Scientist: The target is a response regulatory domain-containing protein from Planctomycetota.

Target sequence: MAIRIIVAEDHTLIRETLSKFLQQEEDLEVVGQAADGDAAMELTEQLQPDVVLMDVSMPPVLSGLEATRWICRTWPQVKVIALSMYANKPYVTEMLKAGARGYVLKDADFDELLSAIRTVAEGKTYVSSAVNVGAANGG

Starting nanobody, numbered sequentially along the chain: EVQLVESGGGLVQAGGSLRLSCVASGITFGTFWMAWYRQPPGNERDWVATIWGKRVLYADSVKGRFTVSRDNAKNTLYLQMNSLEPEDTATYYCWDLWYEIWGQGTLVTVSS

Predicted structure:
């Protein structure tokens, strides 16, 4: 069965590129695309994906963090992977505390993103090796 | 400042080949997301190909004829264009997804 994914990213070209690359994989299915945190929460309720790829930097500020907290509290079986330009401790720590099961830098190559998706779908945690803060397991 | 400069365009007969270059300054290439787009005369920009790490995706219209590569030591992205057709006539742009910037473009004209 395919891993069902929502892509939440406000920049249209980035969102479309993510979806194009993910759709090449036979074990993945992009079921929805969201341009902000509110749309991500609405689509998650409607579609109940396995994984949400959540851009941390979507406006308004903290939109991705708040959406992640709500999704993870409301539907614990939905796994959130944070996509971020930021490797610094406050962003990483806050997303993991909010319930994210993955943290991947946006400049990671696509094979790293695939590993993160598959790892998180199995119920494990993935944090990019370039991040300079330890993962918070179990929250 | 980040800048992208395309070069290598020109006039070529149908069936011919060209190699375009996009030189980046102000950044160091790594696993950046970069793309080639083209704008035919009087039309909007069309997607040609995107490179992301070791993976490349091509538009159906160019698959098998165009190849993207990069040389990180030279901060350069390449587009090798073979079996050119008149429909490939366009200004070709490179695009950096991370910095969201375009190059100035390089014109390719394919004559029949």
């Amino acid at each position: 069965m395919a891993i069902r994914i929502i892509v939440a990213e406000d920049h249209t070209l980035i969102r479309e590129t993510l979806s194009k690359f993910l759709q090449q994989e036979e074990d993945l299915e992009v079921v929805g695309q969201a341009a902000d945190g509110d749309a991500a929460m609405e689509l998650t309720e409607q579609l109940q994906p396995d994984v949400v790829l959540m851009d941390v930097s979507m406006p308004p500020v903290l939109s991705g963090l708040e959406a992640t907290r709500w999704i993870c509290r409301t539907w614990p079986q939905v796994k959130v992977i944070a996509l971020s330009m930021y490797a610094n401790k406050p962003y990483v720590t806050e997303m993991l505390k909010a319930g994210a099961r993955g943290y991947v830098l946006k400049d990671a190559d696509f094979d790293e993103l695939l590993s993160a998706i598959r790892t998180v779908a199995e119920g494990k945690t993935y944090v990019s090796s370039a991040v300079n803060v330890g993962a918070a397991n179990g929250g | 400042e980040v800048q992208l400069v395309e070069s290598g365009g020109g006039l070529v007969q149908a069936g011919g080949s060209l190699r375009l270059s996009c030189v980046a300054s102000g950044i160091t290439f790594g696993t950046f997301w970069m793309a080639w787009y083209r704008q035919p005369p009087g039309n909007e920009r069309d997607w040609v190909a995107t490179i992301w790490g070791k993976r490349v995706l091509y538009a159906d219209s160019v698959k098998g004829r165009f190849t993207v590569s990069r040389d990180n030591a030279k901060n350069t992205l390449y587009l090798q264009m073979n079996s050119l057709e008149p429909e490939d006539t366009a200004t070709y742009y490179c695009w950096d997804l991370w910095y969201e910037i375009w190059g100035q473009g390089t014109l390719v004209t394919v004559s029949s």

All structures here are computed models, and every binding outcome is a prediction drawn from them.

What does the first trial, R55H with L57I in the binder's CDR2, do?

Colleague: It is predicted to bind more weakly than the start. Binder Arg55 forms salt bridges with target Glu25 and Asp111. Histidine still lies against target Phe21 and Phe110, but trades those bridges for a hydrogen bond to Asp111. Binder Ile57 also loses leucine's contact with target Gln24, so either substitution could be responsible.

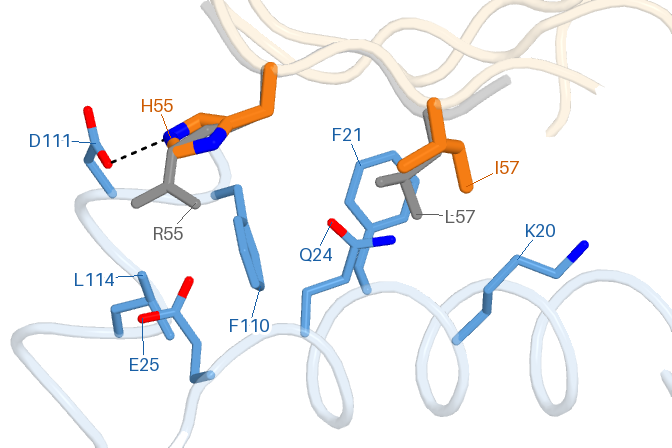
R55H and L57I near target Phe21, Gln24, Glu25 and Asp111, with old side chains gray, new ones orange and target residues blue. In every panel, a dashed line is a polar contact in that particular model; the text goes by what most predictions agree on, which may be fewer bonds.

Scientist: What about T50Q with R55K, also in CDR2?

Colleague: That pair is far inferior to the start by the score. Binder Thr50 and Arg55 both originally touch target Phe21, but the variant cannot be placed reliably, so its contacts offer no explanation.

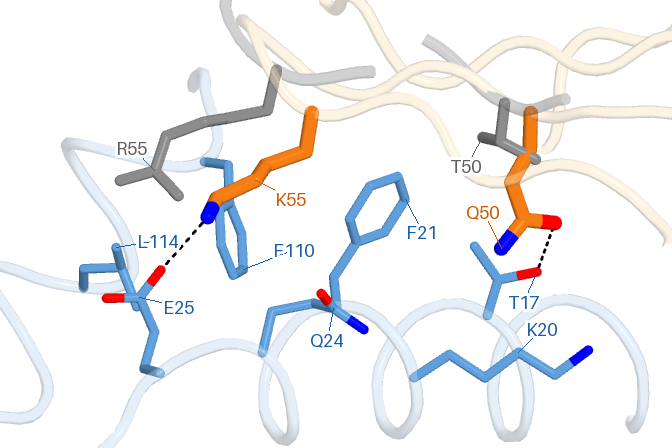
R55K and T50Q with target Thr17, Phe21, Glu25 and Phe110.

Scientist: And W52L alone, in the same loop?

Colleague: Predicted binding is far weaker than the start's. Binder Trp52 nestles among target Leu18, Phe21, Asp109, Phe110 and Leu113, and hydrogen-bonds to the Ala108 backbone. The leucine variant has no dependable binding geometry, plausibly because it lacks both the broad ring and its hydrogen-bond donor.

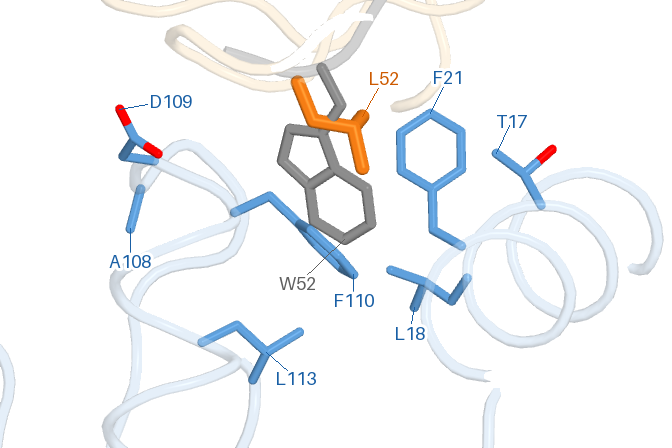
W52L with target Leu18, Phe21, Ala108, Phe110 and Leu113.

Scientist: Suppose W52L comes with T50I?

Colleague: By the score, it is inferior to the start. Binder Leu52 reaches only target Thr17 and Phe21, position 50 shifts from Phe21 to Thr17, and binder Leu57 loses target Gln24. The setback is smaller than with W52L alone, so isoleucine may partly compensate.

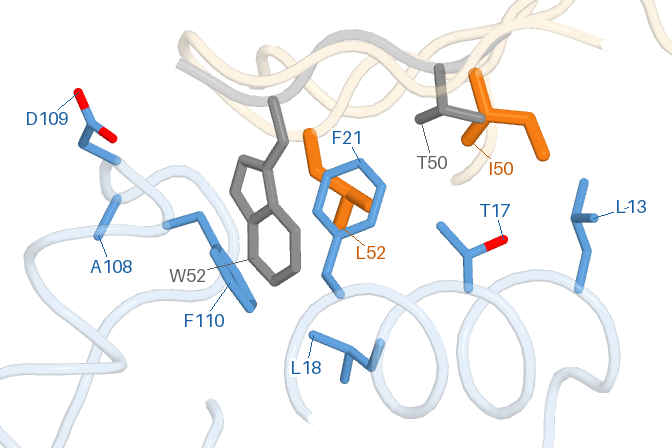
W52L and T50I with target Thr17, Leu18, Phe21 and Phe110.

Scientist: How does T50V fare by itself?

Colleague: It is about level with the start by the score. Valine, similar in size to threonine, keeps target Phe21 and adds Thr17, suggesting that the hydroxyl is dispensable. The start remains the best design so far.

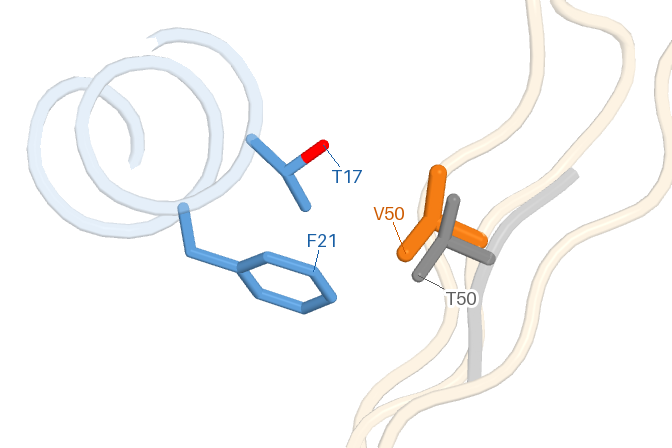
T50V beside target Thr17 and Phe21.

Scientist: What happens with E100R, in CDR3?

Colleague: It is predicted to bind more tightly and becomes the best design so far. Binder Glu100 touches only target His11. Arginine keeps that contact, adds target Ile14 and forms salt bridges with the target's Glu9, Asp10 and Asp55. A positive charge probably suits this acidic cluster better than a negative one, despite target Lys106 nearby. Binder Tyr37 also gains contact with target Leu13.

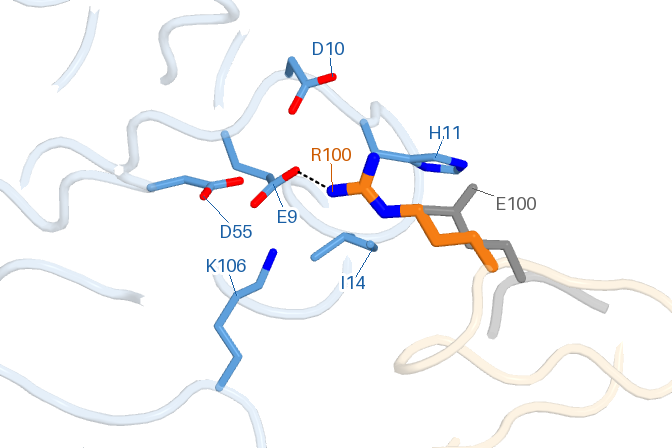
E100R with target Glu9, Asp10, His11, Asp55 and Lys106.

Scientist: With Arg100 carried forward, what do R55H and R100Q do together?

Colleague: The result is inferior by the score. Binder Gln100 retains only target His11, while binder His55 replaces arginine's salt bridges with a hydrogen bond to target Asp111. The lost charge pairing may outweigh the gains elsewhere: binder Phe32 meets target Asp107, and binder Lys54 bridges to Asp111.

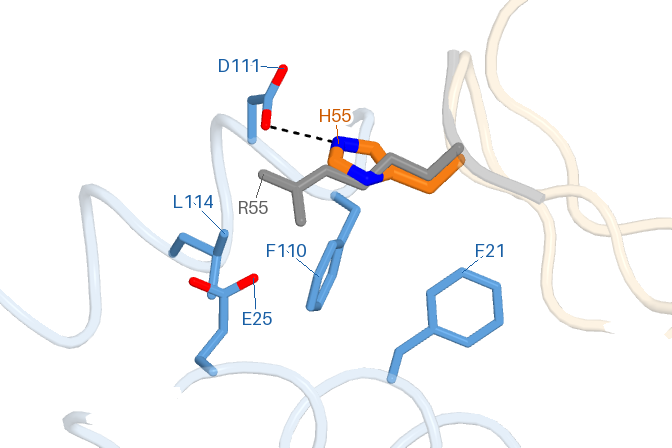
R55H with target Phe21, Glu25, Phe110 and Asp111.

Scientist: And R100Q paired with L57I?

Colleague: This too is predicted to bind more weakly than the best design so far. Binder Ile57 preserves leucine's contacts with target Lys20, Phe21 and Gln24, whereas neutral Gln100 gives up the salt bridges to the target's acidic cluster. That points toward R100Q, although the trial does not isolate it. Binder Thr31 also loses its hold on target Asp107 and Asp109.

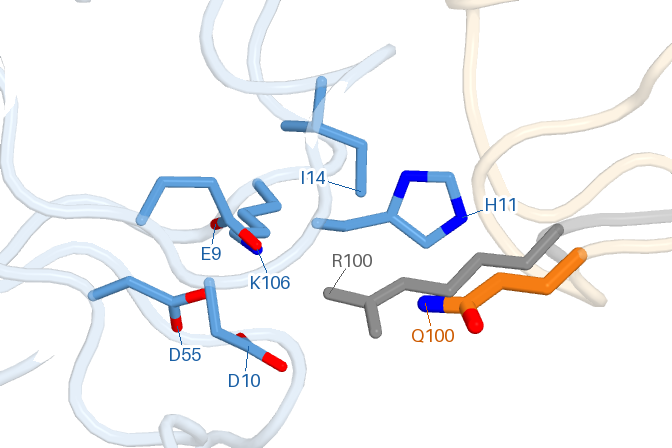
R100Q with target Glu9, Asp10, His11 and Asp55.

Scientist: What comes of W95Y with W98H, both in CDR3?

Colleague: The pair is superior by the score and joins Arg100 in the best design so far. Where binder Trp95 rests against target His11, tyrosine hydrogen-bonds to it and touches target Leu13. Binder His98 keeps target Asp107 but gives up tryptophan's contacts with Met85 and Lys106, and binder Arg100 loses its bridge to target Asp10. Smaller, more polar rings may fit this largely polar surface better.

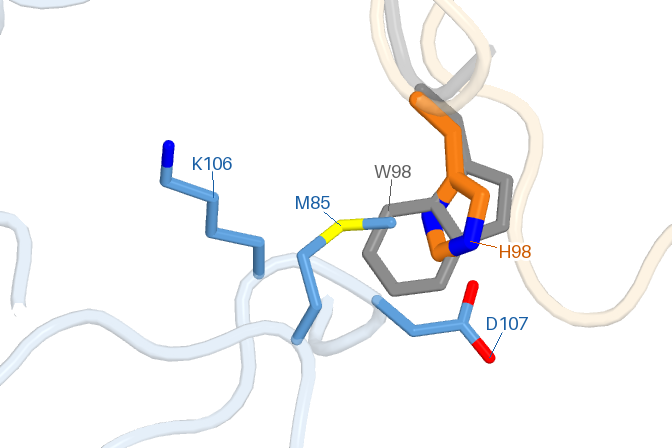
W98H with target Met85, Lys106 and Asp107.

Scientist: From that design, what does R100F do?

Colleague: It is predicted to bind far more weakly. Binder Arg100 now pairs with target Glu9 and touches His11. Phenylalanine contacts target His11 and Ile14 but cannot form a salt bridge, and a bulky nonpolar ring may be unwelcome beside acidic groups. Binder His98 also loses target Asp107, although binder Phe32 picks it up and binder Trp33 gains target Leu18.

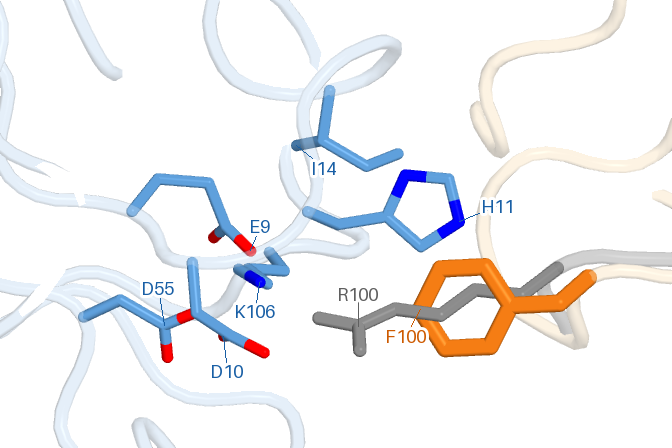
R100F with target Glu9, His11, Ile14 and Lys106.

Scientist: What if H98W restores the original tryptophan?

Colleague: By the score, that is inferior to the best design so far. Tryptophan keeps target Asp107 and adds Met85, but binder Thr31 loses its hydrogen bond to the Asp107 backbone. This trial isolates a preference for histidine alongside binder Tyr95, perhaps because the larger ring disturbs nearby contacts.

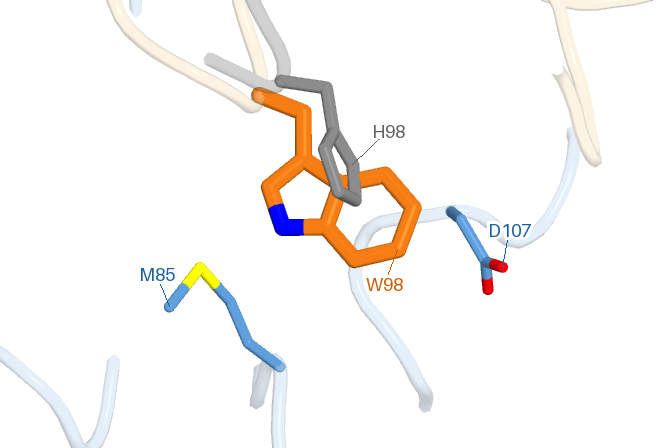
H98W beside target Met85 and Asp107.

Scientist: And H98W together with R55H?

Colleague: Much weaker binding is predicted than for the best design so far. Binder Trp98 reaches target Met85 and Lys106 as well as Asp107, and binder Trp33 gains target Leu18. Binder His55 hydrogen-bonds to target Asp111 but lacks arginine's salt bridges. Since the drop exceeds that of H98W alone, those bridges probably matter here.

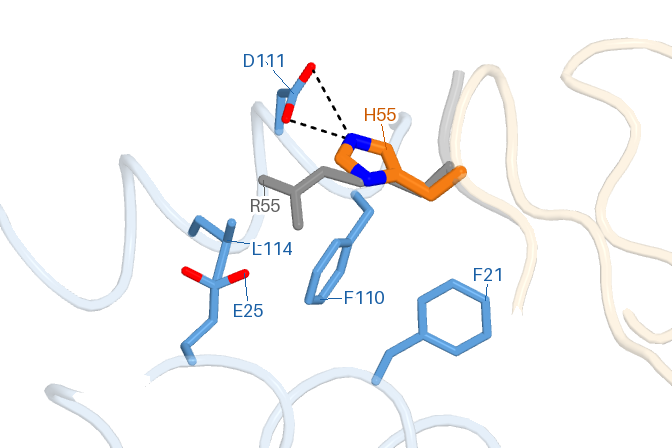
R55H near target Phe21, Glu25, Phe110 and Asp111.

Scientist: How about K54R, in CDR2?

Colleague: The score is essentially unchanged, so the substitution is not kept. Binder Lys54 has no persistent partner, whereas arginine forms a salt bridge with target Asp111. Binder Arg55 already pairs with that aspartate, which may leave little to gain.

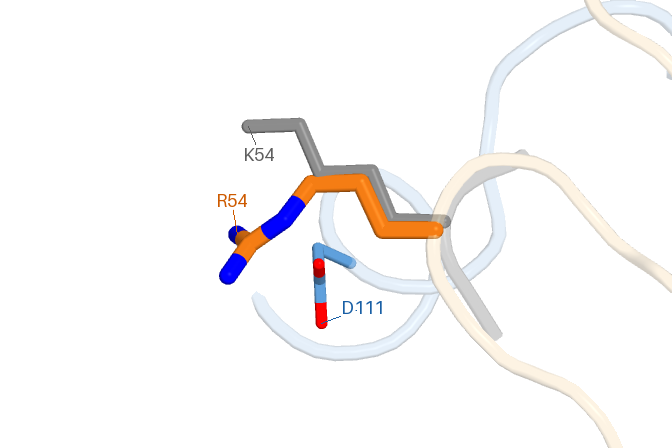
K54R beside target Asp111.

Scientist: What does R100G do, removing that side chain altogether?

Colleague: It is predicted to bind about as tightly as the best design so far, which keeps Arg100. Glycine loses target Glu9 and His11, but also removes a positive charge near target Lys106. Meanwhile, binder Thr31, Trp33 and Tyr99 gain contacts with target Ala108, Leu18 and Met85, respectively. These effects may cancel, leaving arginine dispensable in this design.

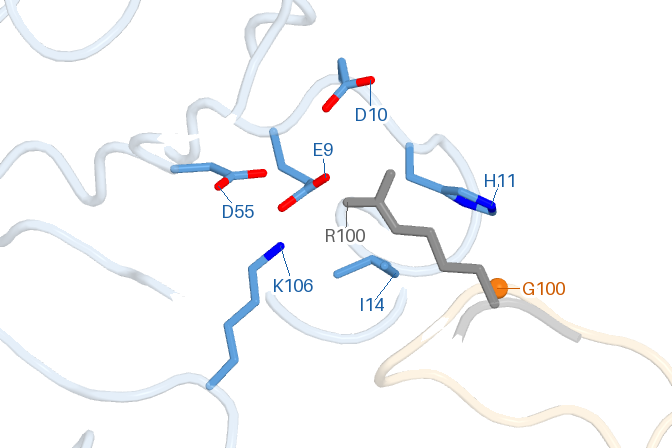
R100G with target Glu9, Asp10, His11 and Lys106.

Scientist: And K54R combined with R55H?

Colleague: Neither superior nor inferior by the score, the pair is not carried forward. Binder His55 again exchanges salt bridges for a hydrogen bond to target Asp111, while staying against Phe21 and Phe110. Binder Arg54, unlike the lysine it replaces, bridges to Asp111 and may make up for the loss.

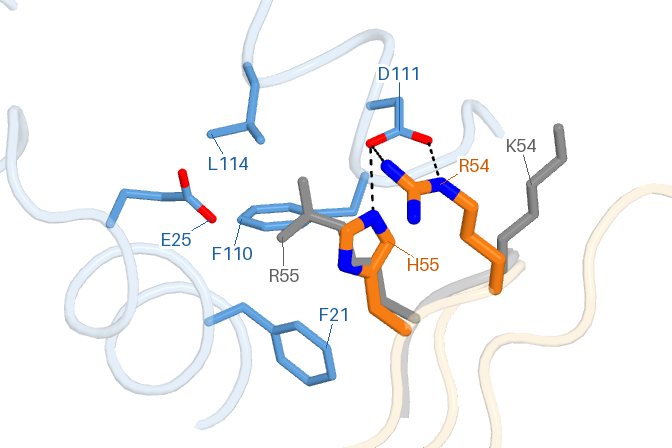
R55H and K54R with target Phe21, Glu25, Phe110 and Asp111.

Scientist: Which design is best overall?

Colleague: The one carrying W95Y, W98H and E100R. It is predicted to bind far more tightly than the start, and its interface is modeled with confidence.

Final sequence: EVQLVESGGGLVQAGGSLRLSCVASGITFGTFWMAWYRQPPGNERDWVATIWGKRVLYADSVKGRFTVSRDNAKNTLYLQMNSLEPEDTATYYCYDLHYRIWGQGTLVTVSS

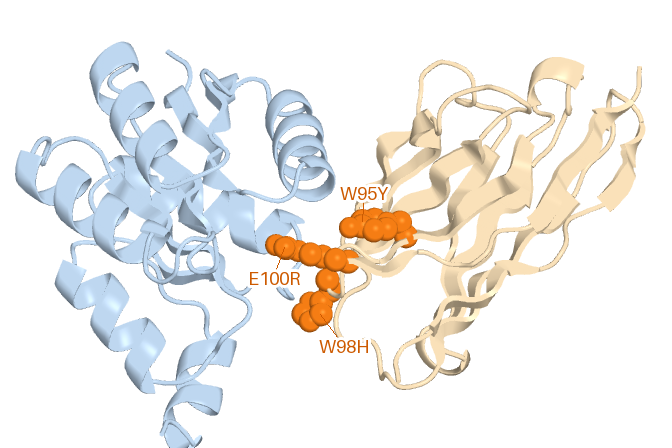
The whole final complex, with the target pale blue, the binder pale orange and the side chains that differ from the start as orange spheres.

Scientist: So what does this target want from a binder?

Colleague: In CDR2, the predictions favor tryptophan at 52, covering the hydrophobic patch around target Phe21 and Phe110 and hydrogen-bonding to the target's backbone. They favor arginine at 55, facing target Glu25 and Asp111, with histidine breaking even only alongside binder Arg54. Small threonine or valine suits position 50. Binder Trp33, Trp47, Leu57 and Leu97 supply further packing against the target's helical stretch from Ile14 to Gln24.

In CDR3, they favor tyrosine at 95 together with histidine at 98, and arginine at 100 near the target's acidic cluster, although glycine does about as well once that pair is present. They argue against leucine at 52, restoring tryptophan at 98, and glutamate, phenylalanine or probably glutamine at 100.